# A nanobody against a gammaproteobacterial ATPase

The target, an ATPase from Gammaproteobacteria, possibly a single domain of it: MRLIFMGSNTLAEGFALLGFETFPNATLETVENVLSELLKKQSKALVFLEDSLTTGSAFLQARSEATGIIITEIPALNKPDSYKPSVEELVEKVLGSAVL

The starting nanobody: QVQLVESGGGSVQAGGSLRLSCAASGVLSGIKYMGWFRQAPGKQREFVAAIDIKTGETYYADSVKGRFTITRDNAKNTMYLQMDSLKPEDTAVYYCNAYRKLSGYNGEDYWGQGTQVTVSS

Predicted complex (target, then binder):
């Protein structure tokens, strides 16, 4: 199972420390390419996306198919000087709520 | 809460056409996509078509491209799926879906009750 983060560089640094494969400063094209690859290879993945990146054909297909891709959306940090929840807290919130 | 009510399902012979409607009500702010999914007996629900509420951009599964058309009437908060050149494999329960996305929250999916579409050969 691949652990993937796509979003801002700041959050990517935290996810990388937790062993995630990261795509810092990801664009919509980055997301389309990564999700399309996962769909084509039928890969299982947990994908954390900043919510500004939740669009496009691959996102809609990945969300709607029994692909083994779990997408978790994270608030975009549009005020980098104001508030930054720790990446550890974000991961614990998602994994705790998923109760595997 | 977003409430979705489908209509327009029925039986038709292969090659025929049907038009599905989905009326949306309730708290509609933040809806990013409206669309259709379908579920055939013994299969998982699959994506059919969607429209981006702000841009009007449309998305289709490969299996329906060129045959199905999604449209929306903003004034009535109603979405339509025109289904042409129907095939027996299009037989399924069709569900209206709304994807509501507020900044800072996970997106939420809302579902209608479903409407049966049956295509005989």

The site combines a target helix carrying F59, L60, R63 and S64, a loop at T54 to G56, and the acidic residues D51 and E73. The binder meets it with all three CDRs and part of its framework. Numbering runs sequentially along each chain, without an antibody scheme.

Every structure here, and every rise or fall in binding, is a computed prediction that no measurement has confirmed. Each round mutates the best design so far, which we call the template.

## CDR1 and the target's threonines

Round 1 makes K32L, Y33F, Y59T and N106D, and scores below the template. Originally, binder K32 and Y33 hydrogen-bond to the target's T54 backbone and T55, respectively. Leucine and phenylalanine side chains cannot make those bonds, which may matter, but the variant has no reliable pose to inspect.

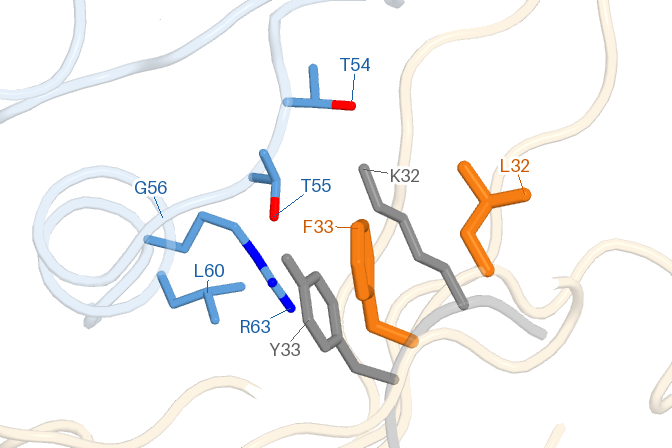
Y33F and K32L near target T54, T55 and L60, with old side chains gray, new ones orange and target residues blue. The close-ups each come from a single predicted structure, whose polar contacts are dashed; the text counts only contacts that most of the models share.

Round 2, with K32T, Y33T, Y99G and L102I, scores far below the template. Two aromatic rings disappear: binder Y33, which rests on target T55 and L60, and Y99, which rests on target F59 and R63. Lost packing is a plausible cause, though the model cannot place this variant confidently.

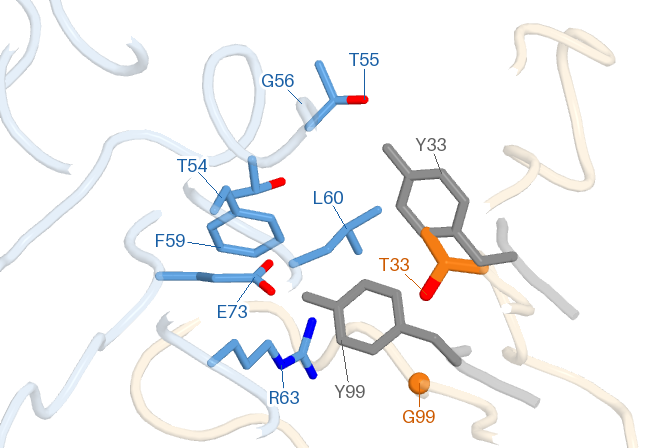
Y33T and Y99G with target T55, F59, L60, R63 and E73.

## CDR3 and the charged patch

In round 3, K101R scores level with the template. The lysine forms salt bridges with target D51 and E73, while the arginine hydrogen-bonds to the D51 backbone and to T54. One set of polar contacts apparently substitutes for another, and we keep lysine.

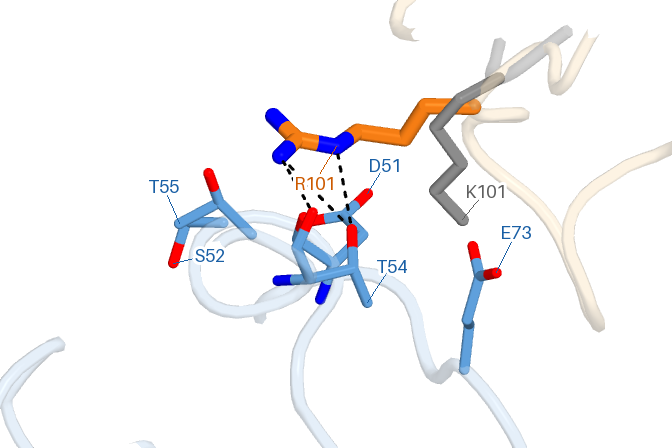
K101R beside target D51, T54 and E73.

G104P, in round 4, also leaves the score about unchanged. Proline has no backbone NH to donate, and the glycine's hydrogen bond to target D51 gives way to packing on target P75. Binder N106 also loses its bond to target E73. The template stands.

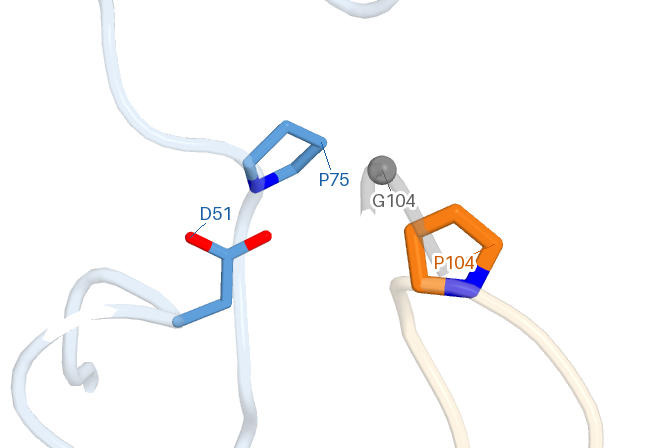
G104P with target D51 and P75.

Round 5 tries N97Y, which scores above the template. The asparagine hydrogen-bonds to target R63, whereas the tyrosine packs against it. An aromatic face suits arginine's long chain and flat charged tip, which probably explains the gain. We carry Y97 forward.

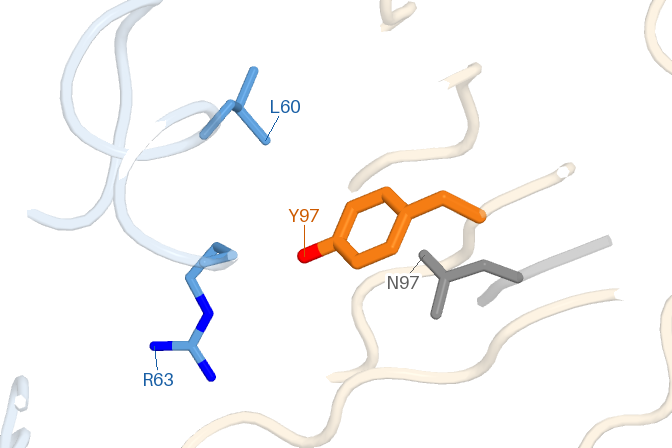
N97Y near target L60 and R63.

## Both sides of the target helix

Round 6 combines Y59L, Y99L, Y105R and D109W and scores far below the template. The mutations remove binder Y99's ring and its hydrogen bond to target E73, along with D109's salt bridge to target R63. With no trustworthy pose, we cannot divide the blame.

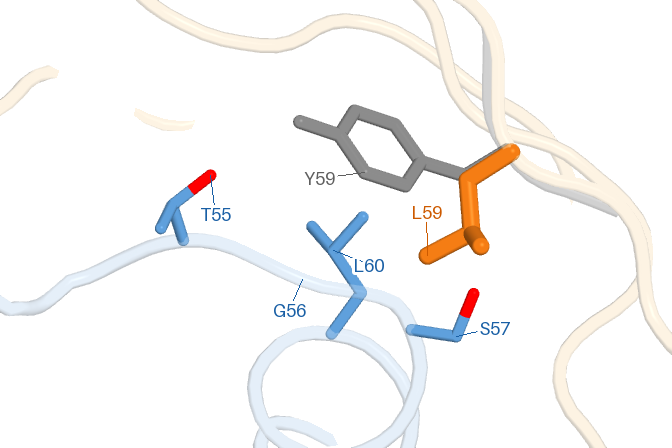
Y59L, overlaid on the earlier design's pose, with target T55, G56, S57 and L60.

Round 7 brings Y59V, Y99H, K101R and G107T, and the score rises above the template's. Binder V59 gives up tyrosine's bond to target T55 but packs on G56, S57 and L60. H99 retains a ring against target R63 and a hydrogen bond to E73. R101 bridges both target acids, and T107 packs on target E73 where glycine made backbone bonds.

The binder's framework also gains contacts along the helix, while its K32 lets go of target T54. No single mutation can claim the improvement, and all four enter the template.

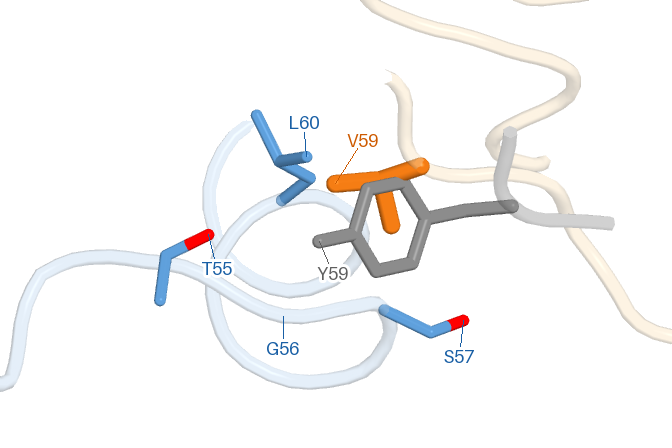
Y59V against target T55, G56, S57 and L60.

With D52E in round 8, the score stays about where it is. Neither acid holds a steady contact with the target, so the extra length seems to offer little. Binder K32 regains target T54 as R101 loses it, and we keep D52.

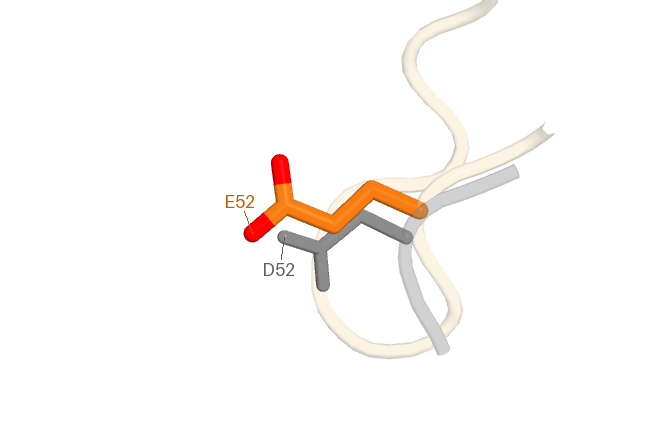
D52E, with no target residue near enough to draw.

Round 9 introduces Y33H, M34L and L102I and scores above the template. Histidine preserves tyrosine's hydrogen bond to target T55 and its packing on T55 and L60, but drops the bond to the T54 backbone. Binder positions 34 and 102 make no lasting target contact before or after.

Meanwhile, binder K32 gains salt bridges to target D51 and E73 and a bond to T54, as R101 gives up its E73 bridge and T54 bond. The smaller ring may make room for this exchange, though the mutations are not tested separately. All three are carried forward.

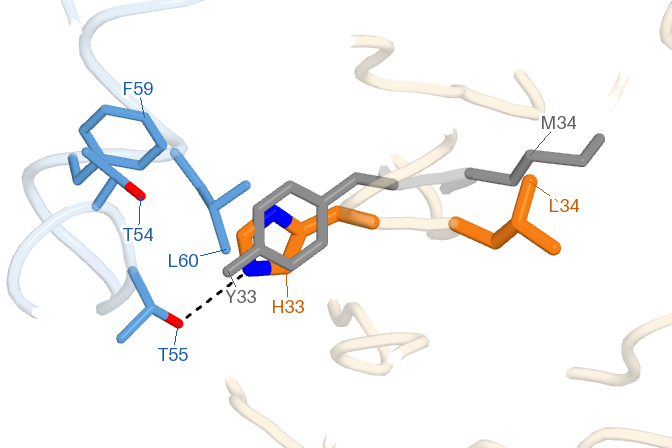
Y33H and M34L with target T54, T55, F59 and L60.

## CDR3 along the target strand

The mutations of round 10 are G104Y, Y105V, T107V and D109W, and together they score far below the template. Binder Y105 has been lying across target T72, I74, P75 and L90, a span valine is probably too short to cover. Tryptophan cannot replace D109's salt bridge to target R63. Both explanations are tentative because the pose is uncertain.

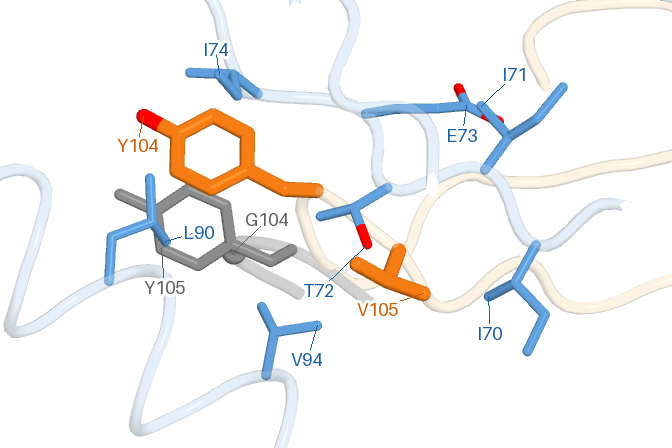
Y105V and G104Y, overlaid on the earlier design's pose, near target T72, E73, I74 and L90.

Round 11 makes D52N, Y97A, R101F and D109Y, and it too scores far below the template. Target R63 is denied both the ring of binder Y97 and the charge of D109, while target D51 loses its partner R101. No dependable pose emerges, and any of these losses could contribute.

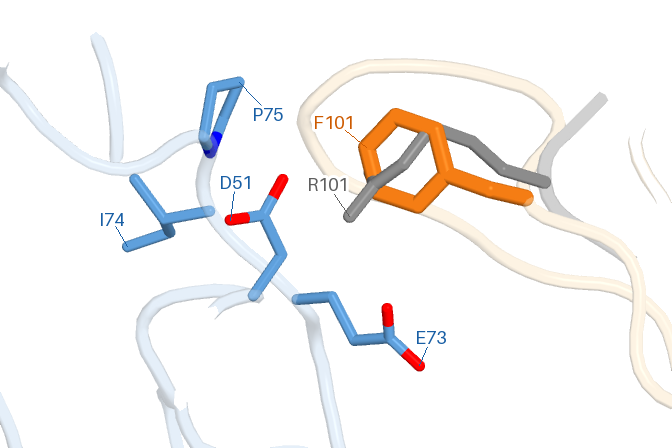
R101F near target D51, E73, I74 and P75.

V59Y, R101K and Y105I, in round 12, score on a par with the template. Binder Y59 recovers its bond to target T55, and K101 bridges target D51 and E73 as K32 releases them. I105 touches target T72 and K93 in place of tyrosine's broader patch. Gains and losses may cancel, and nothing is adopted.

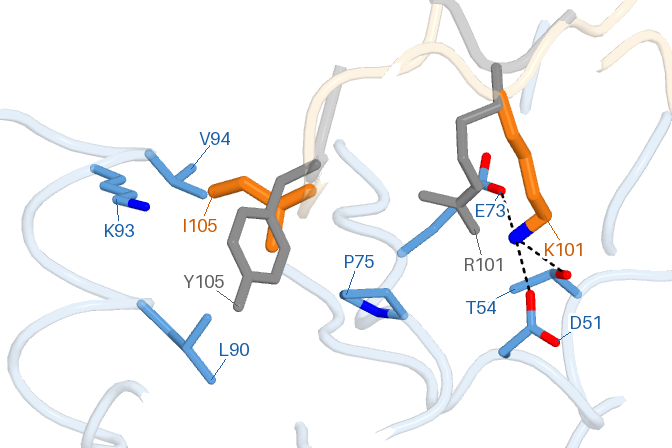
Y105I and R101K with target D51, E73, P75, L90 and K93.

In round 13, Y97W, H99K and T107Y score far below the template. The original binder residues sit closely around target R63 and E73. Larger rings might crowd this space, and lysine would bring a positive charge near that arginine, but no convincing pose is available to check either idea.

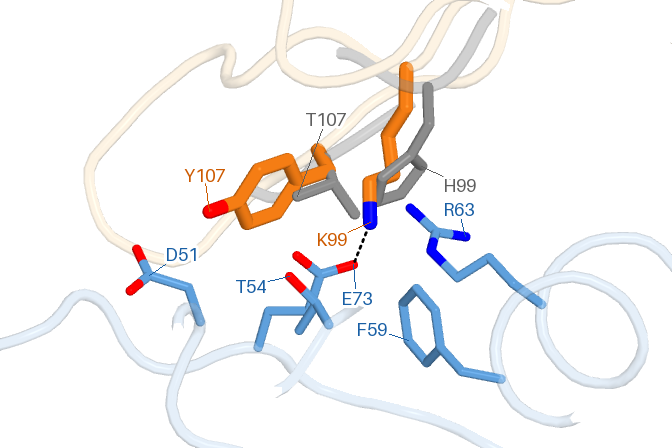
H99K and T107Y near target F59, R63 and E73.

Round 14 tests R101N alone, which scores below the template. Arginine makes a salt bridge to target D51, bonds to the E73 backbone and packs on P75, whereas asparagine merely grazes E73. Binder H99 loses some packing too. Since lysine and arginine both serve at 101, length and positive charge appear to be what count.

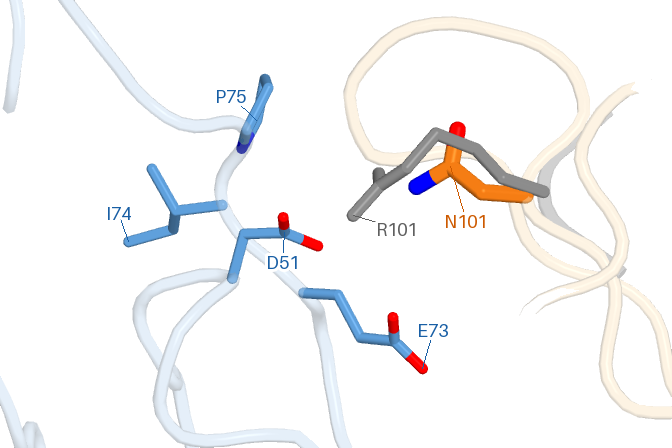
R101N beside target D51, E73, I74 and P75.

Round 15 returns to G104P and scores even with the template. Both glycine and proline only brush target E73 and P75, which may be why the swap matters little. Binder T107 gains hydrogen bonds to target R63 and E73, while H99 stops packing on R63. Glycine stays.

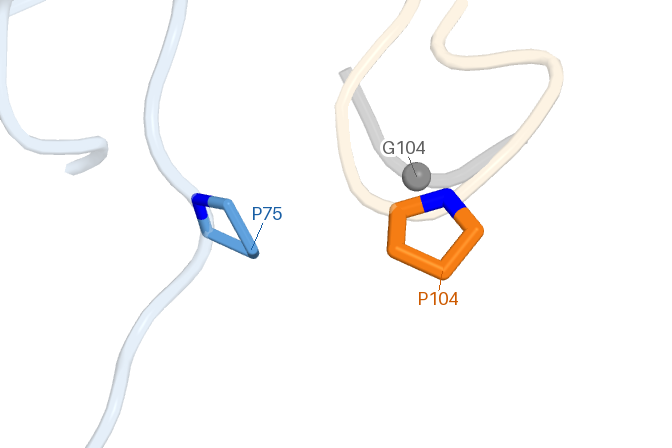
G104P next to target P75.

## The strand, the helix and the threonine loop

Round 16 applies D52L, G104Y, Y105L and D109E, for a score far below the template's. Binder L52 now packs on target T55, and Y104 on target P75 and P85. L105 trades target I74 and P75 for K93, and E109 preserves the bridge to target R63. However, binder H33 loses its hold on target T55, and R45 its backbone bond to target S64. The new packing may displace better contacts, though this does not clearly explain so large a drop.

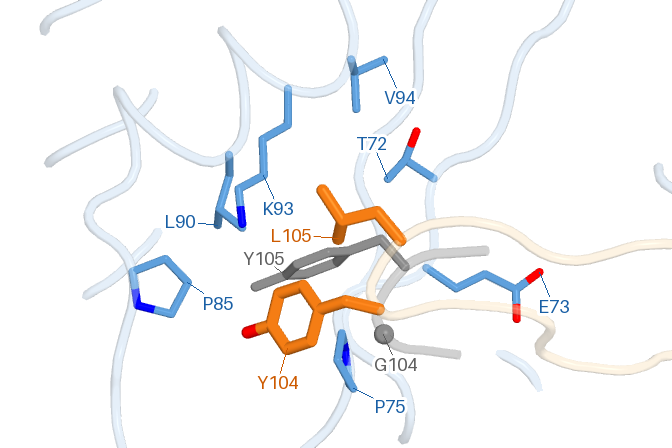
Y105L and G104Y with target T72, P75, P85, L90 and K93.

H33F, H99Y and Y105I make up round 17, which scores below the template. Binder F33 packs like histidine but cannot hydrogen-bond to target T55, and K32 loses both salt bridges. Y99 matches histidine's contacts, while I105 shifts toward target K93 and V94. Because Y105I also appears in a level-scoring variant, the missing bond at 33 is a reasonable suspect, though unproven.

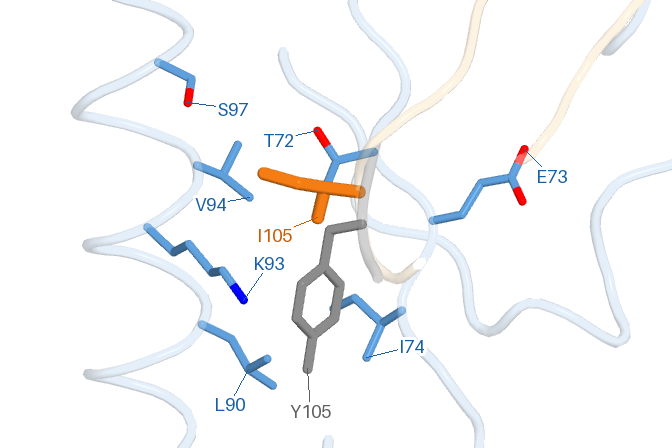
Y105I near target T72, I74, L90, K93 and V94.

Round 18, with D52S, Y105F and D109T, scores far below the template. Binder S52 makes no steady contact, and F105 keeps all of tyrosine's packing partners. T109 reduces the salt bridge with target R63 to a hydrogen bond, and the binder's H33 and R45 again lose their bonds to target T55 and S64. The lost charge may contribute, but it is not isolated.

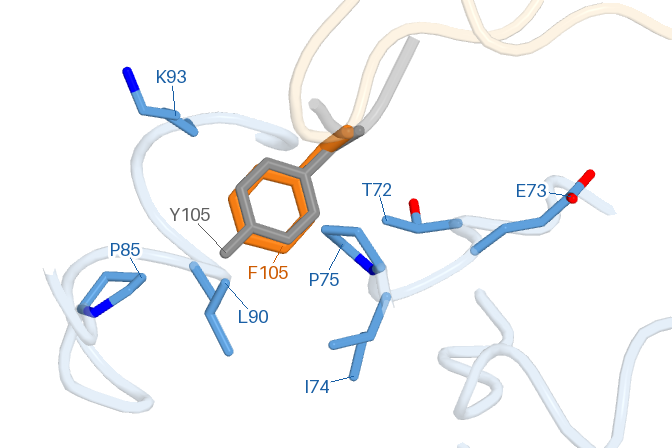
Y105F against target T72, I74, P75, L90 and K93.

## What this target asks of a binder

The best design comes from round 9 and carries Y33H, M34L, Y59V, N97Y, Y99H, K101R, L102I and G107T. It scores far above the starting nanobody, with a confidently predicted interface.

Its sequence: QVQLVESGGGSVQAGGSLRLSCAASGVLSGIKHLGWFRQAPGKQREFVAAIDIKTGETVYADSVKGRFTITRDNAKNTMYLQMDSLKPEDTAVYYCYAHRRISGYNTEDYWGQGTQVTVSS

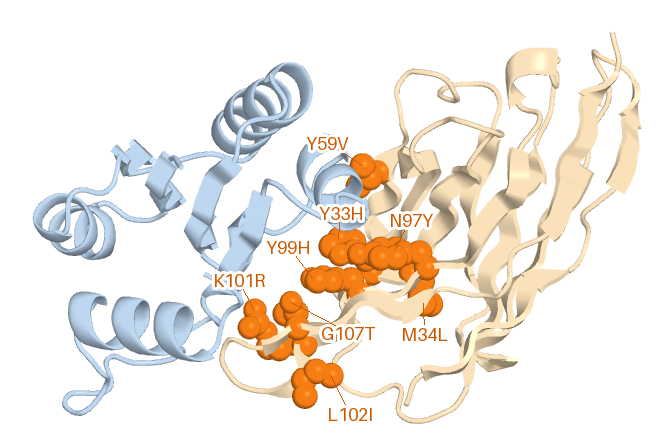
The final complex, with the target pale blue, the binder pale orange and side chains that differ from the start as orange spheres.

The predictions favor long, positive side chains at binder positions 32 and 101, facing target D51 and E73. Around target R63, they favor tyrosine at 97, a hydrogen-bonding ring at 99 and aspartate at 109. Position 33 appears to need histidine or tyrosine, able both to pack on target L60 and to bond to T55.

Valine or tyrosine at binder 59 covers target G56 and L60, while framework F37, R45 and F47 hold the helix. Binder Y105 spreads over target T72, I74, P75 and L90, although one variant tolerates isoleucine there.

The predictions argue against a short, neutral residue at binder 101. They also disfavor removing the rings at 33 and 99, replacing D109, or putting bulky rings at 104 and 107, but those warnings all rest on mutations made in combination.